# Designing a minibinder for an archaeal DUF371 protein

The target is a DUF371 domain-containing protein from Euryarchaeota.

Target sequence: MIIIKAYGDPNIRATHKTTIEITKDDHLTERGDCILGIRADRGLKDIKNFLDSHKGKKLIVEFTVDDLSDRVTGYLDPRLSFLDERDIVIRKSSYICKRTLMINADKSAAEIDRSIVRKLREEKELIVRINSV

Starting binder sequence: SKAEAERYHQLYQKANRQIAAFYARYGSGGGYTPEQTAEFNRIYKNNDEAFVKYKEADKAARQ

Predicted structure:
Amino acid sequence: MIIIKAYGDPNIRATHKTTIEITKDDHLTERGDCILGIRADRGLKDIKNFLDSHKGKKLIVEFTVDDLSDRVTGYLDPRLSFLDERDIVIRKSSYICKRTLMINADKSAAEIDRSIVRKLREEKELIVRINSV
Amino acid sequence: SKAEAERYHQLYQKANRQIAAFYARYGSGGGYTPEQTAEFNRIYKNNDEAFVKYKEADKAARQ
């Protein structure tokens, strides 16, 4: 199991229809509408060893703020490289690049619980838990 | 630069509109044919690349 700490920001919109992003970046504009958390303590490359050992399985990502949580399930495709140092991207499509954590996900940023998004706009801590099924 | 950031943001928005049009035509629930999957992945690649370039250009413009 992987645990990543990130933070909300007043500019979080979480309105993108196909993508969720968690990033080490410390700056966010409202145009970053796929971003659910900034100032992450780990990027995709930092968790590569865990991900490589679970390739070909389903992945569950749990987003927790205070006492609220939401889950996203996707596929940990064997072709994923996990080479990006800053960003972690969940995709409803099957598009693969160095930023991609998982594909064919069942939720986008727009589908995350709005109560969680509202708390993230208050700059609350976001806990991201990643595990295989 | 600000001009570059604006250009990449416009490309991002164009790709977002193409995603919305794809969903209106074929639904958002998956189950796409190989041809529809290829189309969606092309649009999504354009969307993702534009967003990355927007972030880079925006960061540069703030310095």

All structures and binding effects described here are computed, not observed in experiments.

## The binder's two helices

Step 1 substitutes F to L at position 40, in the binder's second helix, and is predicted to benefit binding. F40 lies against the target's T18 and S93, whereas L40 finds no steady partner, and the binder's first helix loses some packing on target H16 and T18. The contacts do not explain the gain, but L40 is carried forward.

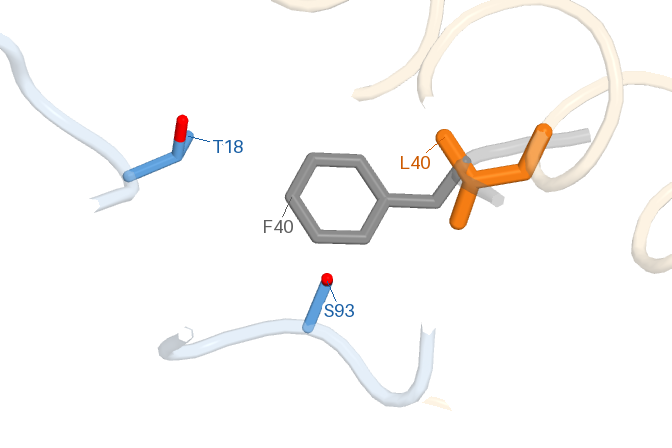
F to L at position 40 near target T18 and S93, with the old side chain gray, the new one orange and target residues blue. Dashes in these pictures mark polar contacts in a single prediction; the text follows the consensus of the predictions, so the two can differ.

Step 2 combines E to K at position 6, K to R at 45, F to E at 51 and V to I at 52, and the modelled complex weakens greatly. Binder K6 cannot keep the salt bridge to target R31. Binder E51 gives up the ring's packing on target G32, C34 and I35, and although it pairs with target R99, it sits near the like charge of target E21. Either change could be costly, while positions 45 and 52 keep their partners.

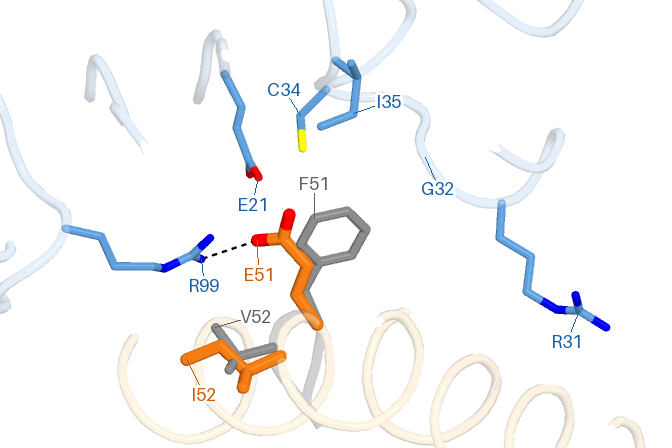
F to E at position 51 and V to I at 52, with target E21, G32, C34, I35 and R99.

Step 3 makes H to W at position 9, K to R at 45, F to L at 51 and R to N at 62, and predicted affinity falls sharply. Binder W9 rests on target R31 without the former hydrogen bond, and binder N62 loses hold of target H27. Binder L51 only grazes the target, suggesting that hydrophobicity alone may not replace the broad phenyl ring.

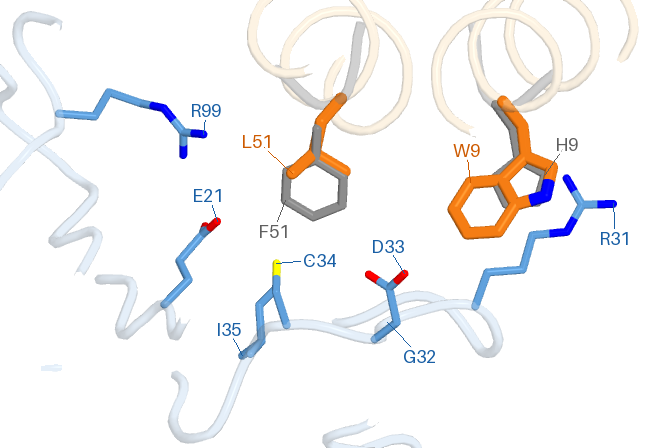
F to L at position 51 and H to W at 9, with target R31, G32, C34 and I35.

With step 4's E to Q at position 6, H to S at 9, K to Y at 55 and D to Q at 58, the binder is expected to bind far worse. It has no reliable placement, so new contacts cannot be read. Plausibly it misses the salt bridges from its E6 to target R31 and from its K55 to target E21, D25 and D87.

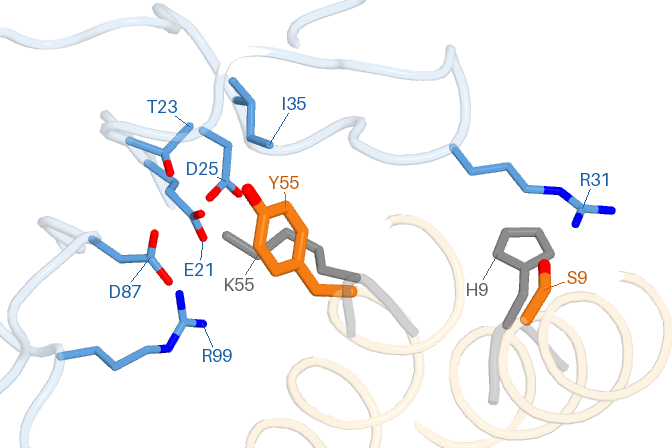
K to Y at position 55 and H to S at 9, overlaid on the earlier pose, with target E21, D25, R31 and D87.

Step 5 brings Y to R at position 12, I to F at 19, Y to D at 44 and D to E at 58, and computed binding strength is higher than for the best design so far. Binder R12 turns a hydrogen bond with target D33 into a salt bridge and bonds to the backbone of target R31. Binder D44 adds a salt bridge to target R91 and a hydrogen bond to target S93.

The larger binder F19 covers target H16 and T18, and the longer binder E58 reaches target H27 and T29. The binder's A20 and Y23 also settle against target K17. Better charge pairing and reach probably help, though no substitution can be credited alone. All four are carried forward.

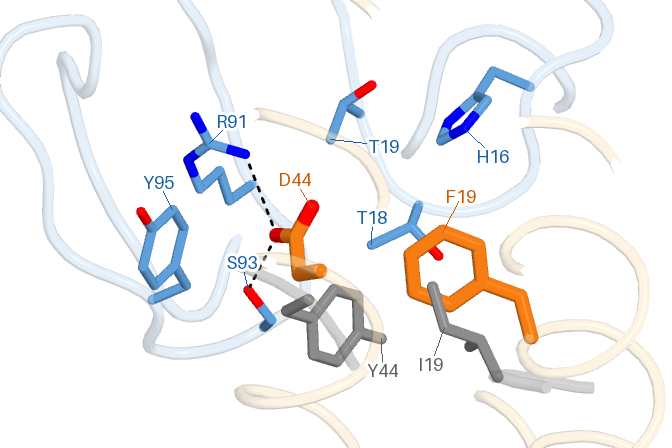
Y to D at position 44 and I to F at 19, with target H16, T18, R91 and S93.

## The target's H16–T18 loop and neighboring surfaces

Step 6 applies Y to R at position 23, L to I at 40, F to M at 51 and K to R at 55, and is predicted to harm binding. Binder R23 loses the tyrosine's contacts with target K17 and T18. Binder I40 slips from target S93, on which L40 now rests, and binder M51 retains only target G32. Binder R55 preserves its salt bridges, so lost packing is the likelier cause.

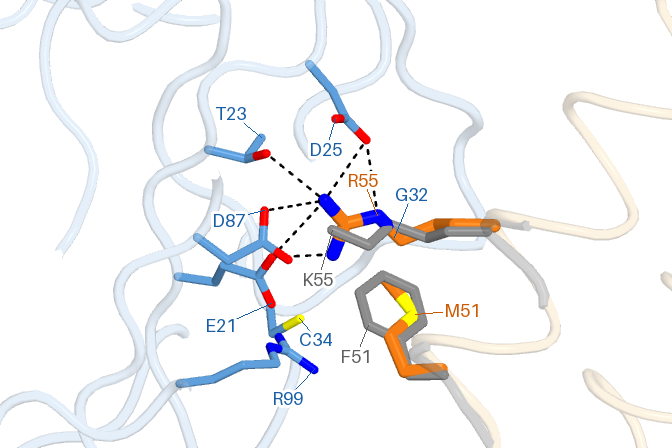
K to R at position 55 and F to M at 51, with target E21, D25, G32, C34 and D87.

Owing to step 7's R to K at position 12, F to L at 19, L to K at 40 and N to T at 47, the modelled complex weakens. Binder K12 and K40 keep their predecessors' contacts. However, binder L19 shifts from target H16 toward K17, and the shorter binder T47 loses the hydrogen bond to that histidine. A looser fit on this loop may be responsible.

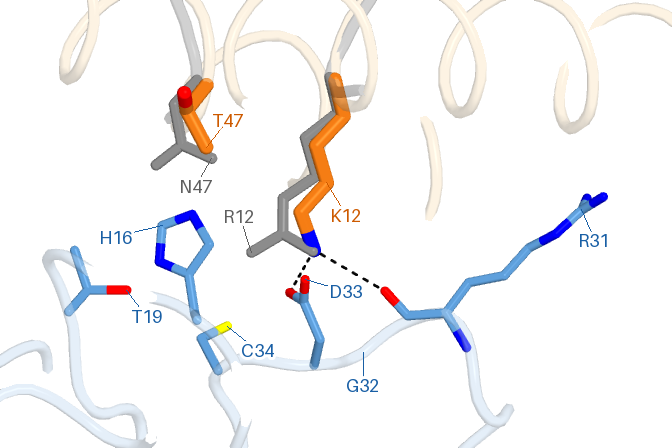
R to K at position 12 and N to T at 47, with target H16, R31 and D33.

Step 8, L to G at position 40, lowers predicted affinity. Glycine has no side chain to lay on target S93, and the binder's F19, A20 and Y23 lose packing on target H16 or K17. Glycine also tends to destabilize helices. Together with step 1, this suggests that a medium-sized side chain suits the position. The best design so far remains that of step 5.

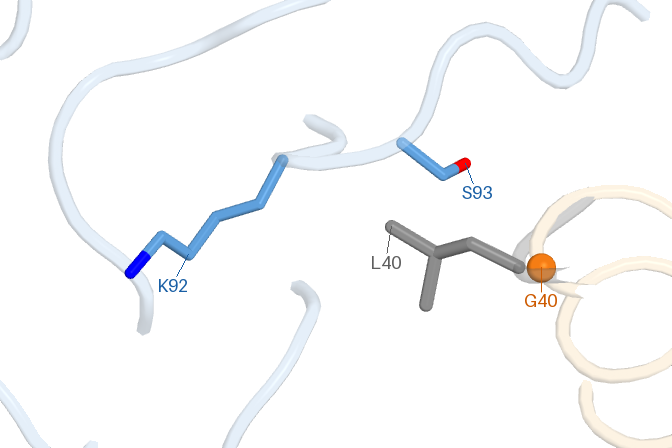
L to G at position 40, with target K92 and S93.

With step 9's H to Y at position 9, A to S at 20, G to R at 29 and E to D at 58, the binder is expected to bind about as well. Binder Y9 and D58 give up hydrogen bonds to target R31 and H27, respectively, while binder S20 gains one to target K17. Binder R29, in the connecting loop, has no steady partner. These effects may be small or may cancel, and the set is not retained.

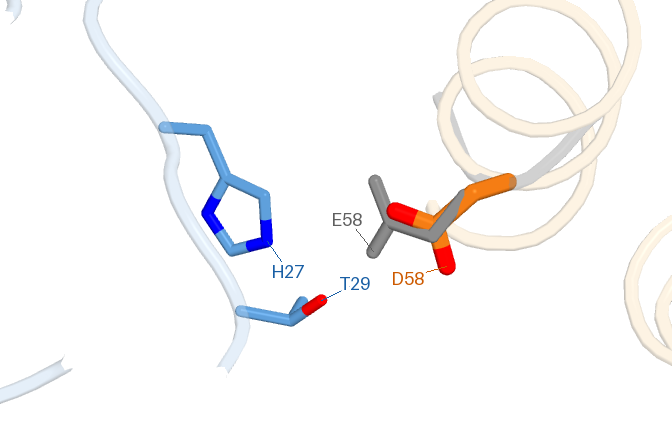
E to D at position 58, with target H27 and T29.

## Around the target's Y95 and R99

For step 10, N to M at position 41, computed binding strength is about level with the best design so far. Binder N41 hydrogen-bonds to the backbone of target S94 and Y95, whereas methionine simply packs against them. Those bonds therefore appear dispensable when packing remains, though N41 stays.

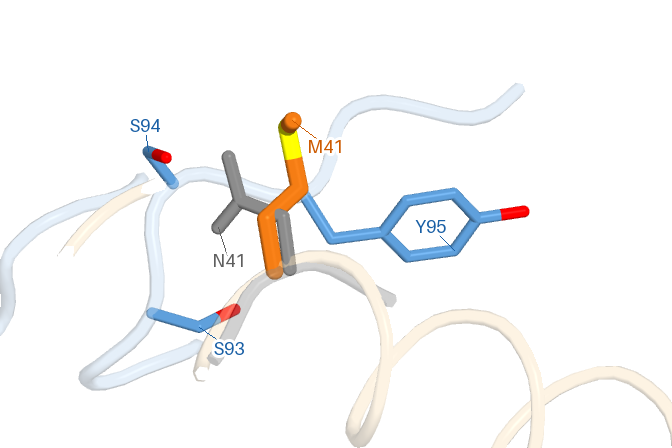
N to M at position 41, with target S93, S94 and Y95.

Step 11, V to T at position 52, is predicted to be neutral for binding. Binder V52 leans on target R99, which the similarly sized but more polar threonine only brushes. The contact seems to contribute little, and V52 stays.

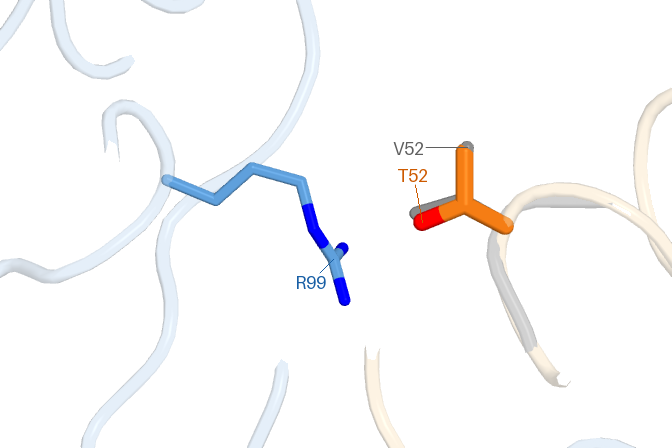
V to T at position 52, with target R99.

After step 12, K to E at position 45, the modelled complex holds about as firmly as before. Both side chains lie against target Y95, probably through their hydrocarbon portions, which would explain why reversing the charge matters so little. K45 stays.

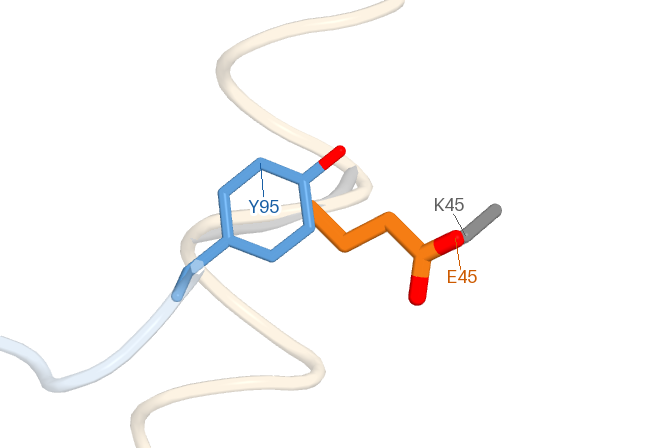
K to E at position 45, with target Y95.

Step 13 joins H to M at position 9, N to Y at 41, D to H at 44 and Y to G at 54, and predicted affinity drops steeply. No dependable pose emerges. The substitutions remove binder D44's charge, which pairs with target R91, and binder Y54's ring, which lies on target R31 and hydrogen-bonds to target T29. Their separate costs are unknown.

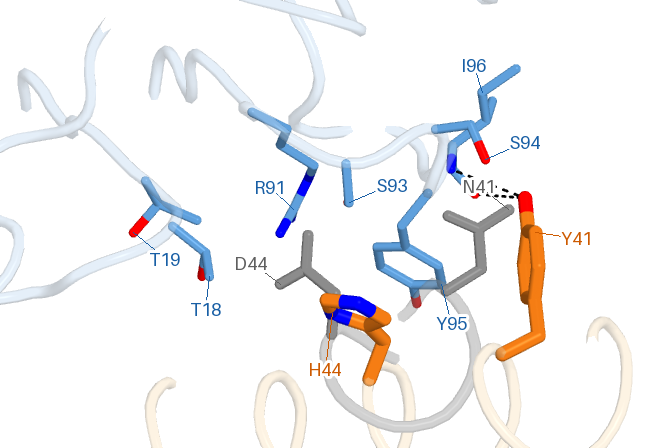
D to H at position 44 and N to Y at 41, with target R91, S93, S94 and Y95.

With step 14's lone substitution, D to W at position 48, the binder is expected to bind far worse and has no well-defined position on the target. Binder D48 forms salt bridges with target R91 and R99 while packing on target Y95. Tryptophan removes the charge and adds bulk, so lost pairing, crowding or both may be responsible.

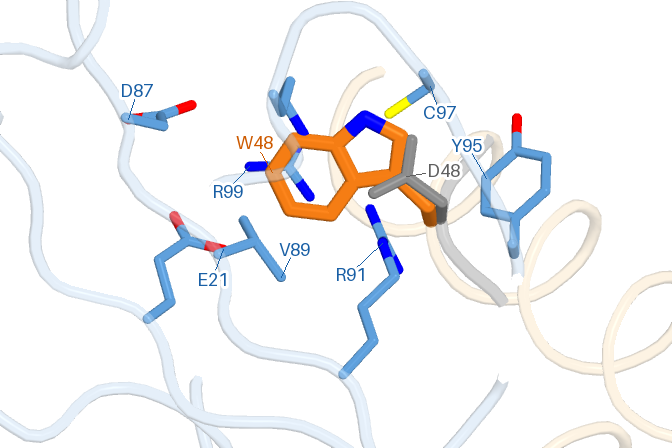
D to W at position 48, overlaid on the earlier pose, with target R91, Y95 and R99.

## The target's R31 and surrounding charges

For step 15, E to K at position 6, K to R at 45, D to I at 48 and Y to A at 54, computed binding strength is far below the best design so far. The placement is again uncertain. Losing binder D48 could account for this, consistent with step 14, but the binder also loses the acid and the ring that meet target R31.

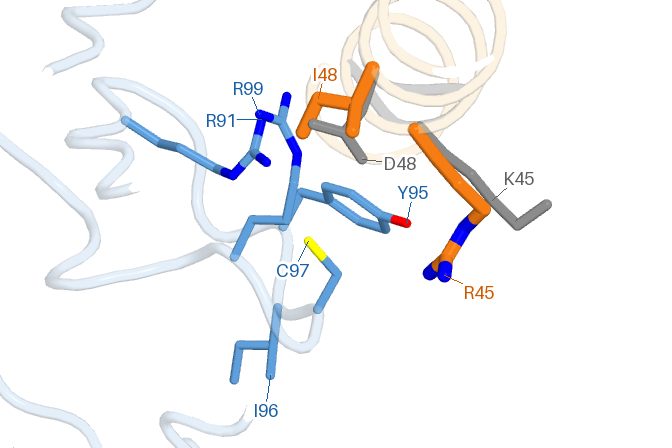
D to I at position 48 and K to R at 45, overlaid on the earlier pose, with target R91, Y95 and R99.

Step 16, H to Y at position 9 alone, is predicted to be neutral. Tyrosine packs on target R31 without histidine's hydrogen bond, suggesting that a ring against the arginine is enough here. H9 stays.

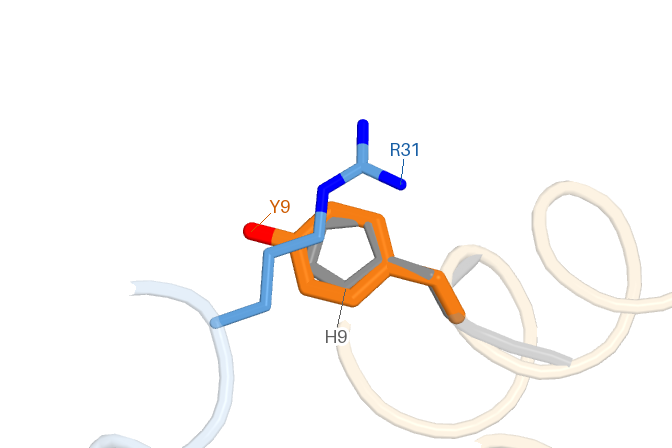
H to Y at position 9, with target R31.

Owing to step 17's Y to W at position 23, S to A at 28, K to R at 55 and E to K at 58, the modelled complex weakens. Hydrogen bonds disappear between binder position 23 and target T18, binder 28 and target K92, and binder 58 and target H27. As in step 6, binder R55 keeps the salt bridges and adds a hydrogen bond to target T23, apparently without offsetting the losses.

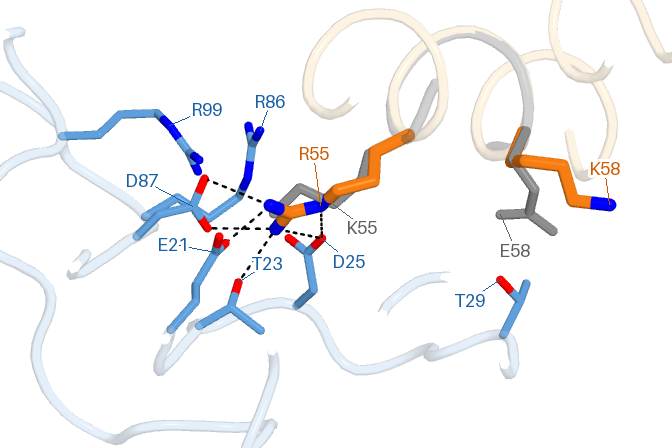
K to R at position 55 and E to K at 58, with target E21, T23, D25, T29 and D87.

## The resulting complex

The best design overall comes from step 5, carrying R12, F19, L40, D44 and E58. It has a confidently modelled interface and is predicted to bind far better than the starting binder.

Final binder sequence: SKAEAERYHQLRQKANRQFAAFYARYGSGGGYTPEQTAELNRIDKNNDEAFVKYKEAEKAARQ

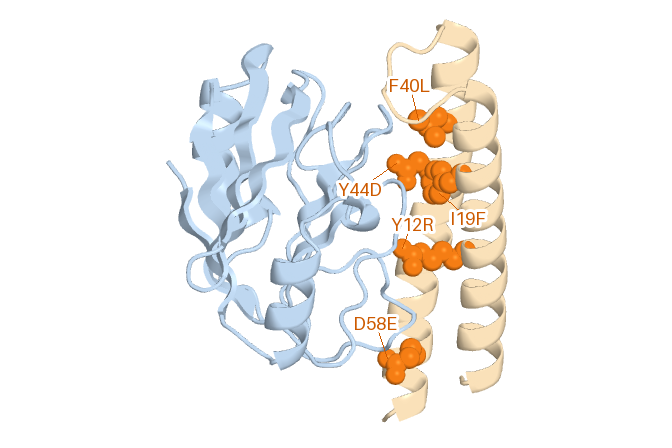
The whole final complex, with the target pale blue, the binder pale orange and side chains that differ from the start as orange spheres.

## What this target wants from a binder

The predictions favor complementary charges. The clearest case is a small acid at binder position 48, facing target R91 and R99. Grouped substitutions also support acids at binder 44 and 6, for target R91 and R31, and positive side chains at binder 12, for target D33, and 55, for target E21, D25 and D87.

With the same caution, they favor aromatic rings at binder 51 against target G32, C34 and I35, at 19 and 23 along the target's H16–T18 loop, and at 54 on target R31. At binder 40, leucine outperforms both phenylalanine and glycine. Binder positions 9, 41, 45 and 52 tolerate tyrosine, methionine, glutamate and threonine, respectively, without a predicted gain.

The predictions argue most directly against tryptophan at binder 48 and glycine at 40. Replacing F51, stripping away Y54's ring or removing E6's negative charge also looks risky, although each was tested only alongside other substitutions.